# Side-chain changes in a nanobody designed against UMP kinase

Target, UMP kinase from Gammaproteobacteria: MQTRLQRILLKLSGEALQGSEGFGIDASILDRMAQEIKELVELGIQVGVVIGGGNLFRGAGLAKAGMNRVVGDHMGMLATVMNGLAMRDALHRAYVNARLMSAIPLNGVCDTTAGQRRSACCATTA

Starting nanobody, numbered sequentially along the chain: DVQLVESGGGLVQAGGSLRVSCAASGRLSSITRMGWFRQAPGKEREFVAAILWMVGVTYYADSVKGRFTISRDSAKNTVYLQMNSLKPEDTAVYYCAAKEGFGLLRDWGQSEYTYWGQGTQVTVSS

Predicted structure:
């Protein structure tokens, strides 16, 4: 039996959460991902997850139409928080403890990362 | 209701490379893990590599680490095993396997897998 602590970081695209509709969050995909993360946690692995926001927000067209870059960047970060919240909920429904951290302070929604992150991270407590 | 078809086996000289493929079809929504096993003549079937279906985390037997790479093409529902630096002891029938449902994973043995392909022969000549 291994006694060595293992930690991994999963980098998932927001588009991986899309189902047949090509947008948004597919509940069955999210639940299947949560079950696979549960398997890793049960092996004693500490798992971090970074999910993009492209399934919910893509700023390129809005920037071309004149949207302020800072506004678009903030909307992109919020989209990653939305995906992080969905993943944390799916993990909790699978009986996996998980924290969601965001670079933007969102009191009452999730924790704030200490680092210079540009996306939300979901981390399990093994 | 899940069918697995291996392909790409053949004869290769020691030190060479070969890629085998496993095309999955049928009811894939319950599949949580895909793997490769191998069986040399007169020996028991042994684990080679596995990949978590949704999140893409990979596992390898010690005997193949650094030489073999398992990967997935989600668009084609196909799993690959890229075998480099092949040795005569890699000669075996290679089987693709799929695990249905969630289970405890301290043992990576073949009993965890529900569906199996018919195998593809890989022969490494010296």
């Amino acid at each position: 039996m291994q006694t060595r602590l293992q930690r991994i970081l999963l980098k998932l695209s927001g588009e991986a959460l899309q189902g047949s509709e090509g947008f948004g969050i597919d509940a069955s995909i999210l639940d299947r991902m949560a079950q696979e993360i549960k398997e890793l946690v049960e092996l004693g692995i500490q798992v971090g997850v970074v999910i993009g926001g492209g399934n919910l927000f893509r700023g390129a067209g809005l920037a071309k139409a004149g949207m302020n870059r800072v506004v678009g960047d903030h909307m992109g970060m919020l989209a990653t928080v939305m995906n992080g919240l969905a993943m944390r909920d799916a993990l909790h429904r699978a009986y996996v403890n998980a924290r969601l951290m965001s670079a933007i302070p969102l009191n009452g929604v999730c924790d704030t990362t200490a680092g210079q992150r540009r996306s939300a991270c979901c981390a399990t407590t093994a | 209701d899940v069918q697995l078809v291996e392909s790409g086996g053949g004869l290769v000289q020691a030190g060479g490379s070969l890629r085998v493929s496993c095309a999955a079809s049928g009811r894939l929504s319950s599949i949580t893990r895909m793997g490769w096993f191998r069986q040399a003549p007169g020996k028991e079937r042994e684990f080679v590599a596995a990949i978590l279906w949704m999140v893409g985390v990979t596992y390898y037997a010690d005997s193949v680490k650094g030489r073999f790479t398992i990967s997935r093409d989600s668009a084609k529902n196909t799993v690959y095993l890229q075998m480099n630096s092949l040795k005569p002891e890699d000669t075996a029938v290679y089987y693709c396997a799929a695990k249905e449902g969630f289970g405890l994973l301290r043992d990576w043995g073949q009993s965890e897998y529900t569906y199996w392909g018919q195998g593809t022969q890989v022969t490494v000549s010296s």

All structures and binding outcomes described here were predicted computationally, and none was measured experimentally.

## L28->Q/V57->I/K99->F

The L28->Q/V57->I/K99->F variant was predicted to bind less strongly than the template (the best design so far, here the starting nanobody). The changes made a CDR1 position polar, enlarged a CDR2 side chain and replaced a positive charge in CDR3 with an aromatic ring. Neither design could be placed reliably on the target, so contacts offered no explanation, and the starting sequence was kept.

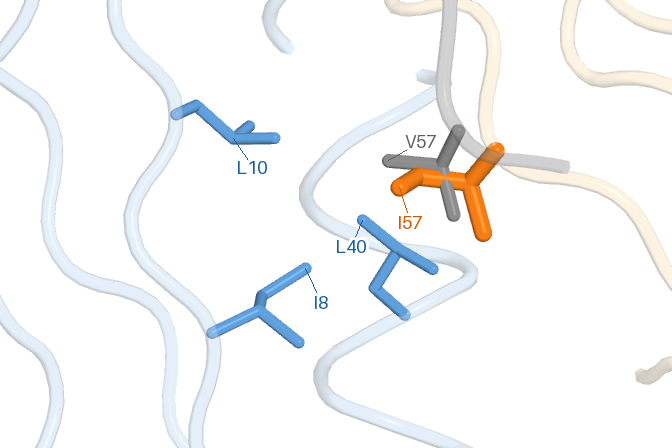
V57->I near target I8, L10 and L40, with the old side chain in gray, the new one in orange and target residues in blue. Throughout, dashed lines are the polar contacts of just the one model drawn; the text counts only contacts that most of the models share.

## L104->G

L104->G produced tighter predicted binding. The nanobody now adopted a well-defined position on the target, although G104 in CDR3 made no lasting contact itself. Removing the leucine may have relieved crowding or let the loop take a backbone shape accessible to glycine. This variant became the template.

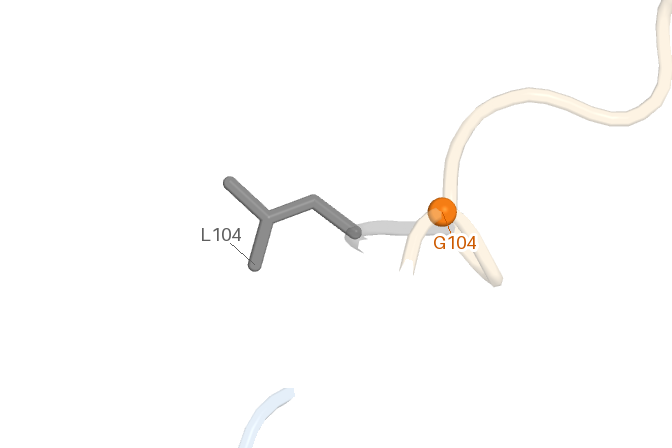
L104->G, with the old binder superimposed on the new pose and no target residue close enough to show.

## L105->Y

L105->Y appeared to hurt binding in the prediction. In CDR3, L105 had rested against target E39 and L43, whereas the tyrosine kept only E39. In this pose, the branched aliphatic side chain probably fitted the target's leucine better than a flat ring did. The change was dropped.

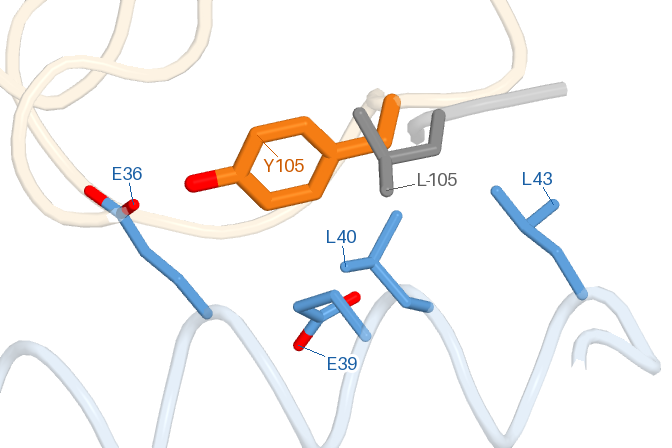
L105->Y beside target E36, E39, L40 and L43.

## W53->A

With W53->A, predicted binding was about on par with the template. This CDR2 residue hydrogen-bonded to target E36 through its backbone, and alanine preserved the bond. Binder F102 also gained a contact with target R32. The large indole ring therefore seemed dispensable, but its removal brought no advantage and W53 was retained.

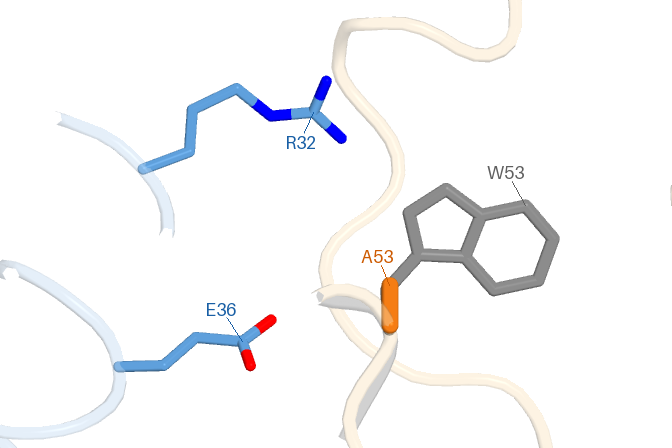
W53->A near target R32 and E36.

## M54->I/G104->L/E112->K

M54->I/G104->L/E112->K left the predicted hold on the target far looser. The variant no longer had a reliable bound position. In the template, M54 of CDR2 lay against target I29, R32, M33 and E36 and formed a backbone hydrogen bond to E36, while G104 and E112 of CDR3 made no steady contact. Restoring L104 undid the earlier gain and was a plausible cause, but the other changes could also have contributed. None was kept.

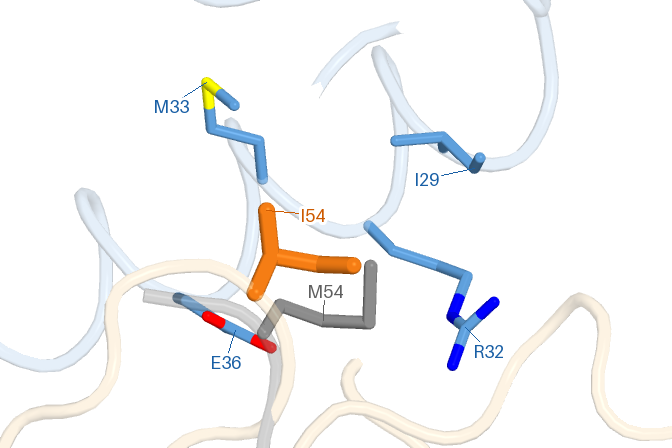
M54->I among target I29, R32, M33 and E36.

## M54->I/W108->K/G109->E

Compared with the template, M54->I/W108->K/G109->E showed a loss of predicted affinity. I54 retained the backbone bond and most of the methionine's contacts, so isoleucine was compatible with a defined pose. However, it no longer reached target I29, and neighbouring binder V55 lost target M33.

In CDR3, W108 had lain against target M1, a nonpolar contact that the charged lysine did not reproduce. Position 109 stayed clear of the target as either glycine or glutamate. The effects could not be separated, and the template stood.

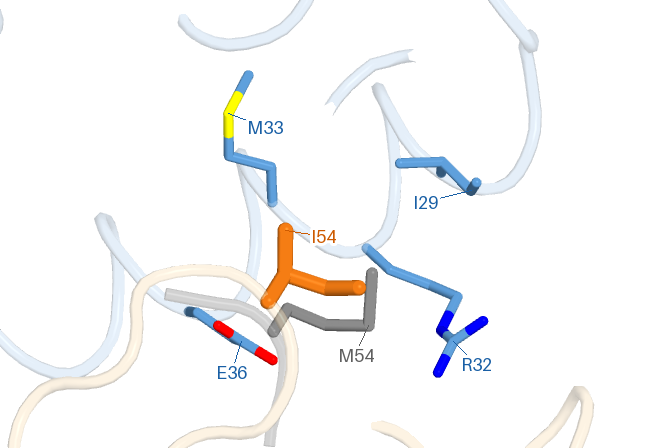
M54->I with target I29, R32, M33 and E36.

## I31->Y/F102->I/R106->I

The I31->Y/F102->I/R106->I variant was predicted to bind less strongly than the template. Position 31 in CDR1 kept its backbone hydrogen bond to target R32. In CDR3, F102 had covered target Q35 and E39, but the smaller isoleucine reached only Q35. I106 merely grazed target L43, against which the longer arginine had rested, and binder G103 lost its backbone bond to target E39.

Binder R33 gained a salt bridge with target E39, and binder Y59 settled against target L43. These gains apparently did not offset the weakened CDR3 contacts, and the changes were discarded.

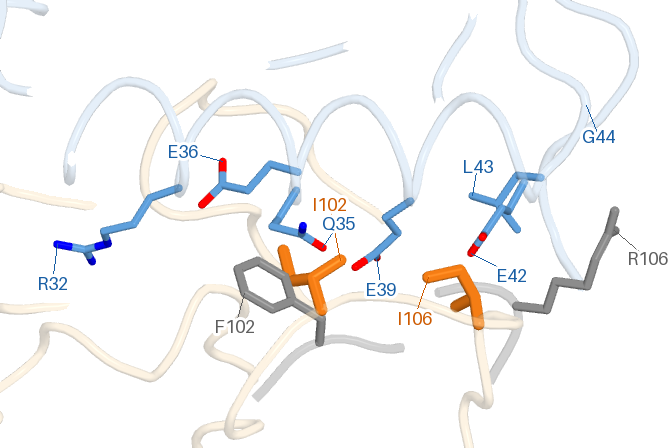
F102->I/R106->I along target R32, Q35, E36, E39, E42 and L43.

## Y59->K

Y59->K produced essentially unaltered predicted binding. The CDR2 tyrosine had only brushed target L40 and L43, and the lysine made no persistent contact. Such marginal contacts probably contributed little in this pose. Y59 was retained.

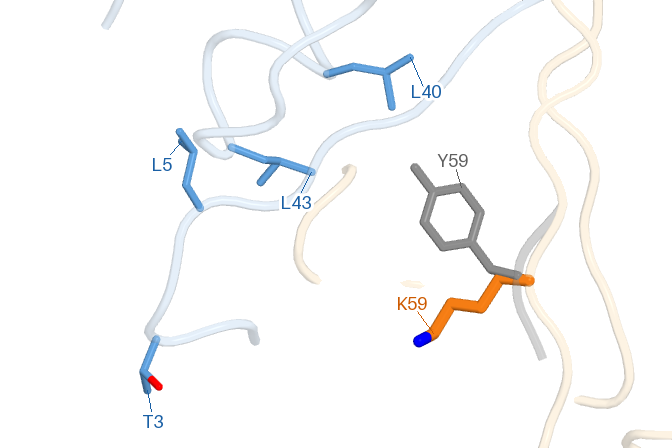
Y59->K near target T3, L5, L40 and L43.

## L52->G

L52->G seemed to hurt predicted binding. L52 in CDR2 had made a hydrophobic contact with target L40, whereas glycine only skimmed target E36. Binder Y59 came into contact with L40 and binder G56 gained a backbone bond to E36, without making up the loss. This suggested that position 52 needed a nonpolar side chain to cover L40, and the glycine was not adopted.

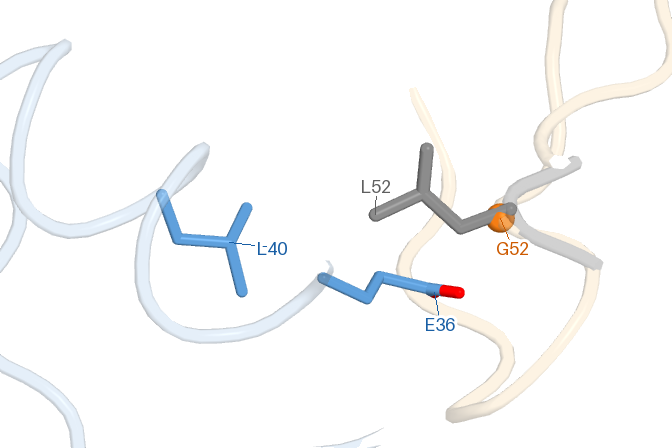
L52->G facing target E36 and L40.

## M54->D/K99->L/D107->S

For M54->D/K99->L/D107->S, predicted binding was far looser than for the template. No dependable pose remained. The aspartate put a negative charge where methionine had met the hydrophobic target residues I29 and M33, close to the acidic E36. That mismatch was a likely cause, although it was not tested alone. K99 and D107 had made no steady target contact but might have supported the shape of CDR3. The template was unchanged.

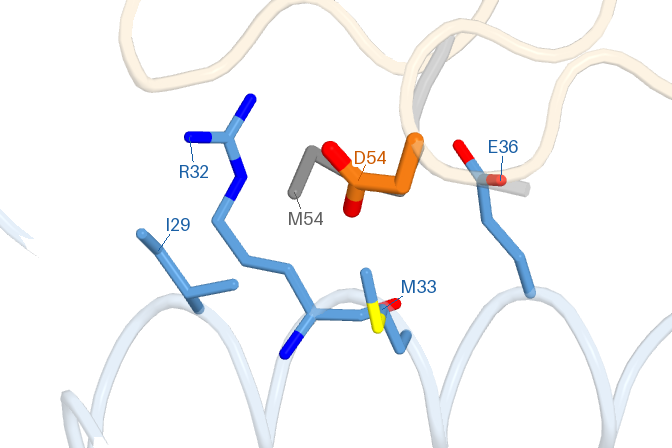
M54->D, with the variant superimposed on the earlier design's pose, beside target I29, R32, M33 and E36.

## L52->F/M54->L

L52->F/M54->L tightened the predicted hold on the target. Where L52 had met only target L40, the phenylalanine spanned E36, E39 and L40, its ring probably covering both the leucine and the aliphatic parts of the glutamates. L54 gave up target I29 but kept R32, M33 and E36, including the backbone bond to E36.

The pose also shifted. Binder T32 in CDR1 came to rest against target E36 and E39 and hydrogen-bonded to E39. Meanwhile, binder I31 lost its backbone bond to target R32, binder V55 lost target M33, and binder F102 lost target Q35. The broader coverage by F52 and T32 plausibly outweighed these losses, though neither change was isolated. Both entered the template.

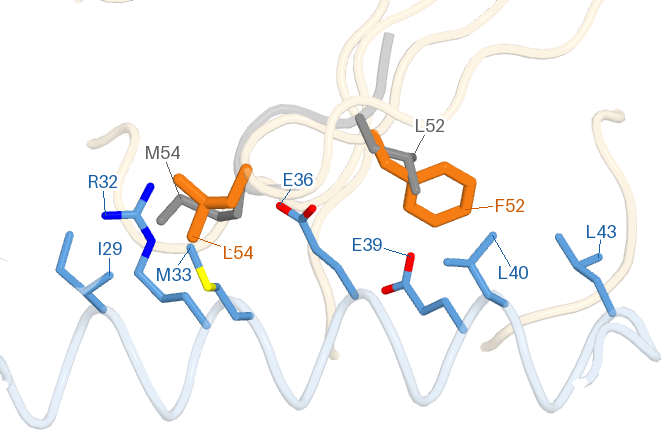
L52->F/M54->L against target I29, R32, M33, E36, E39, L40 and L43.

## L105->Y/R106->M/Q110->A

Relative to the new template, L105->Y/R106->M/Q110->A showed a gain in predicted affinity. Of these CDR3 positions, 106 changed its contacts most: the arginine had only grazed target L43, whereas the flexible, uncharged methionine lay against target E42. Position 110 remained out of contact. Elsewhere, binder V55 regained target M33 and binder W108 formed a hydrogen bond to target T3.

L105->Y had been unfavorable earlier, but in the shifted pose L105 only brushed target E39 and E42. With no contact to L43 left to lose, the tyrosine, which lightly touched E42, may simply have been tolerated. No single change could be credited, and all were carried forward.

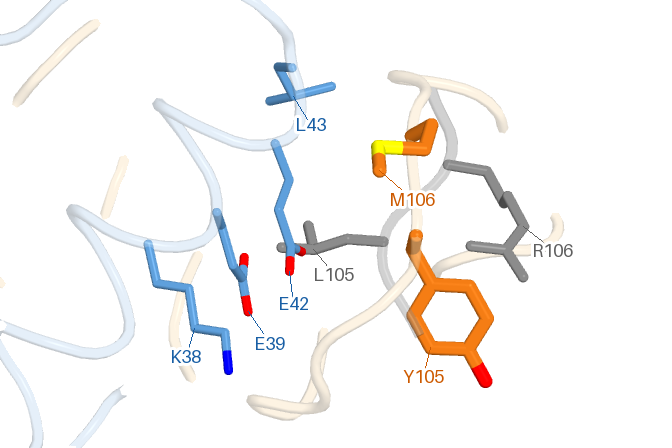
L105->Y/R106->M near target K38, E39, E42 and L43.

## T32->S/D107->N/E112->F

The T32->S/D107->N/E112->F variant was predicted to bind far less strongly than the template. Serine, lacking threonine's methyl group, only skimmed target E36 and E39 and lost the hydrogen bond to E39. N107 lost the aspartate's faint contacts with target M1 and L43, and position 112 stayed out of contact.

The grip on the target's N-terminus also gave way: binder W108 and framework residue F47 left M1, and the W108 bond to T3 disappeared. Binder F102 gained target Q35 and E39, and binder G103 formed a backbone bond to E39, evidently without compensating. The changes were rejected.

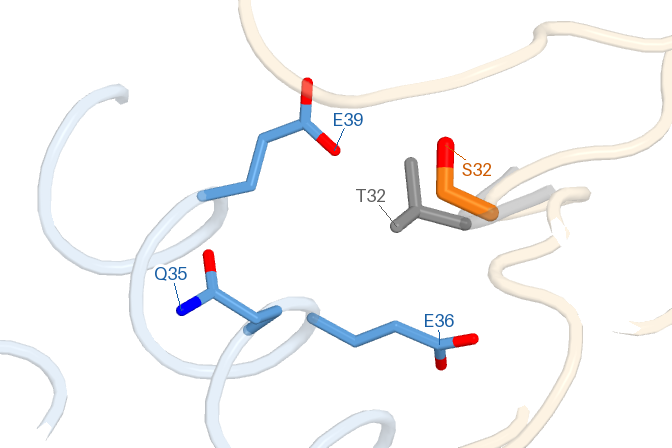
T32->S beside target Q35, E36 and E39.

## E112->F

E112->F alone produced far weaker predicted binding. Neither side chain made steady contact with the target, so contacts did not explain the result. The glutamate may have helped to maintain the conformation of CDR3. Because this change was sufficient for a large loss, the preceding result could not be taken as evidence against S32 or N107. E112 was retained.

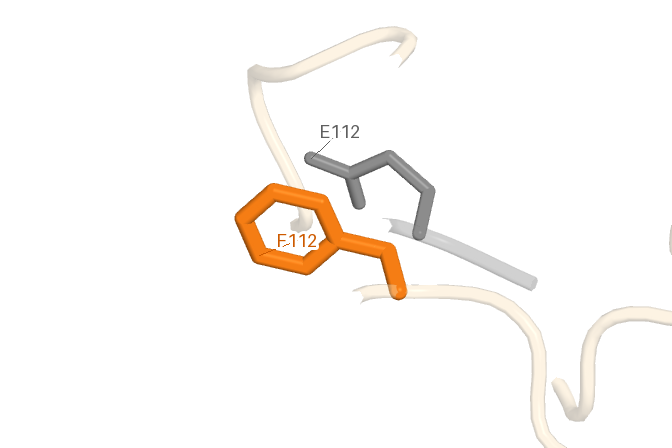
E112->F, with no target residue close enough to show.

## W108->T

W108->T appeared to hurt predicted binding severely. The tryptophan had lain against target M1 and L43 and hydrogen-bonded to T3, and the small threonine kept none of these contacts. The pose shifted, with binder T32 losing target E36 and E39 while binder F102 moved onto Q35, E36 and E39. The indole, which combines a broad nonpolar face with a hydrogen-bond donor, probably anchored the whole arrangement. W108 was kept.

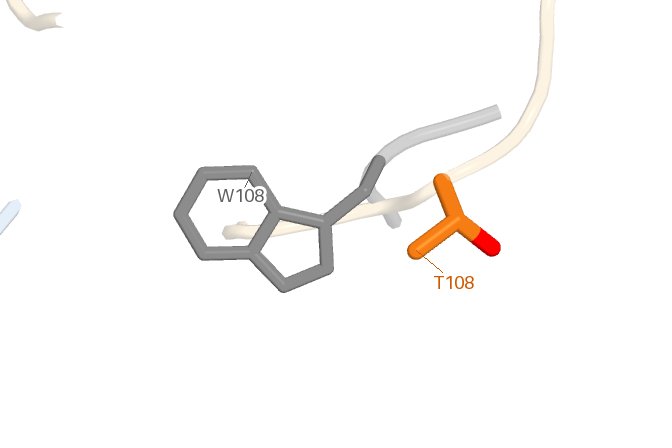
W108->T, with the old binder superimposed on the new pose and no target residue close enough to show.

## Final design

The best design carried L52->F/M54->L/L104->G/L105->Y/R106->M/Q110->A. It was predicted to bind far better than the starting nanobody and had a well-defined modelled interface.

Final sequence: DVQLVESGGGLVQAGGSLRVSCAASGRLSSITRMGWFRQAPGKEREFVAAIFWLVGVTYYADSVKGRFTISRDSAKNTVYLQMNSLKPEDTAVYYCAAKEGFGGYMDWGASEYTYWGQGTQVTVSS

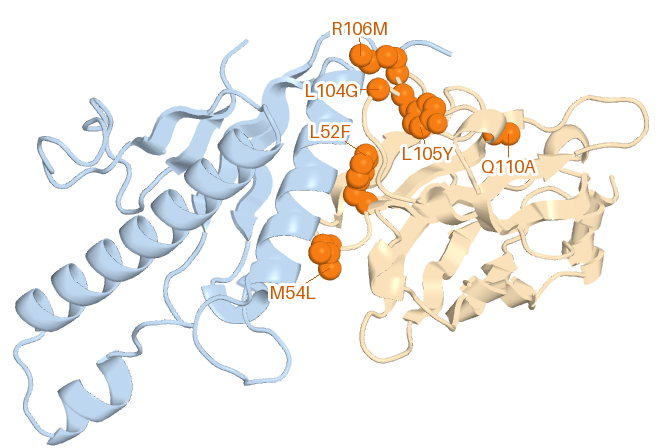
The final complex, with the target in pale blue, the binder in pale orange and side chains that differ from the start as orange spheres.

## What the predictions favored for this target

The interface centred on the target's helical stretch from R32 to L43. The predictions favored large nonpolar side chains over it: binder F52 across E36, E39 and L40, and leucine or methionine at binder position 54 against R32, M33 and E36. Binder V55 and V57 extended this hydrophobic cover to the strand residues L10 and, for V57, I8, while binder M106 met target E42.

The target's glutamates were matched with hydrogen-bond donors and positive charges. In the final model, E36 bonded to the backbone of binder residues 53 to 55, and E39 took a hydrogen bond from binder T32 and salt bridges from binder R33 and K99. Target R32 bonded to the backbone of binder S29. At the target's N-terminus, the predictions favored tryptophan at binder position 108, which engaged M1 and T3 as well as L43, with binder F47 and Y59 also meeting M1.

Away from direct contact, the predictions favored glycine at binder position 104 and glutamate at 112, while the side chains at 53 and 59 were replaceable in the earlier pose. They argued against stripping the side chain from 52, shrinking 108, or placing leucine at 104 or phenylalanine at 112. With less certainty, they also disfavored a negative charge at 54.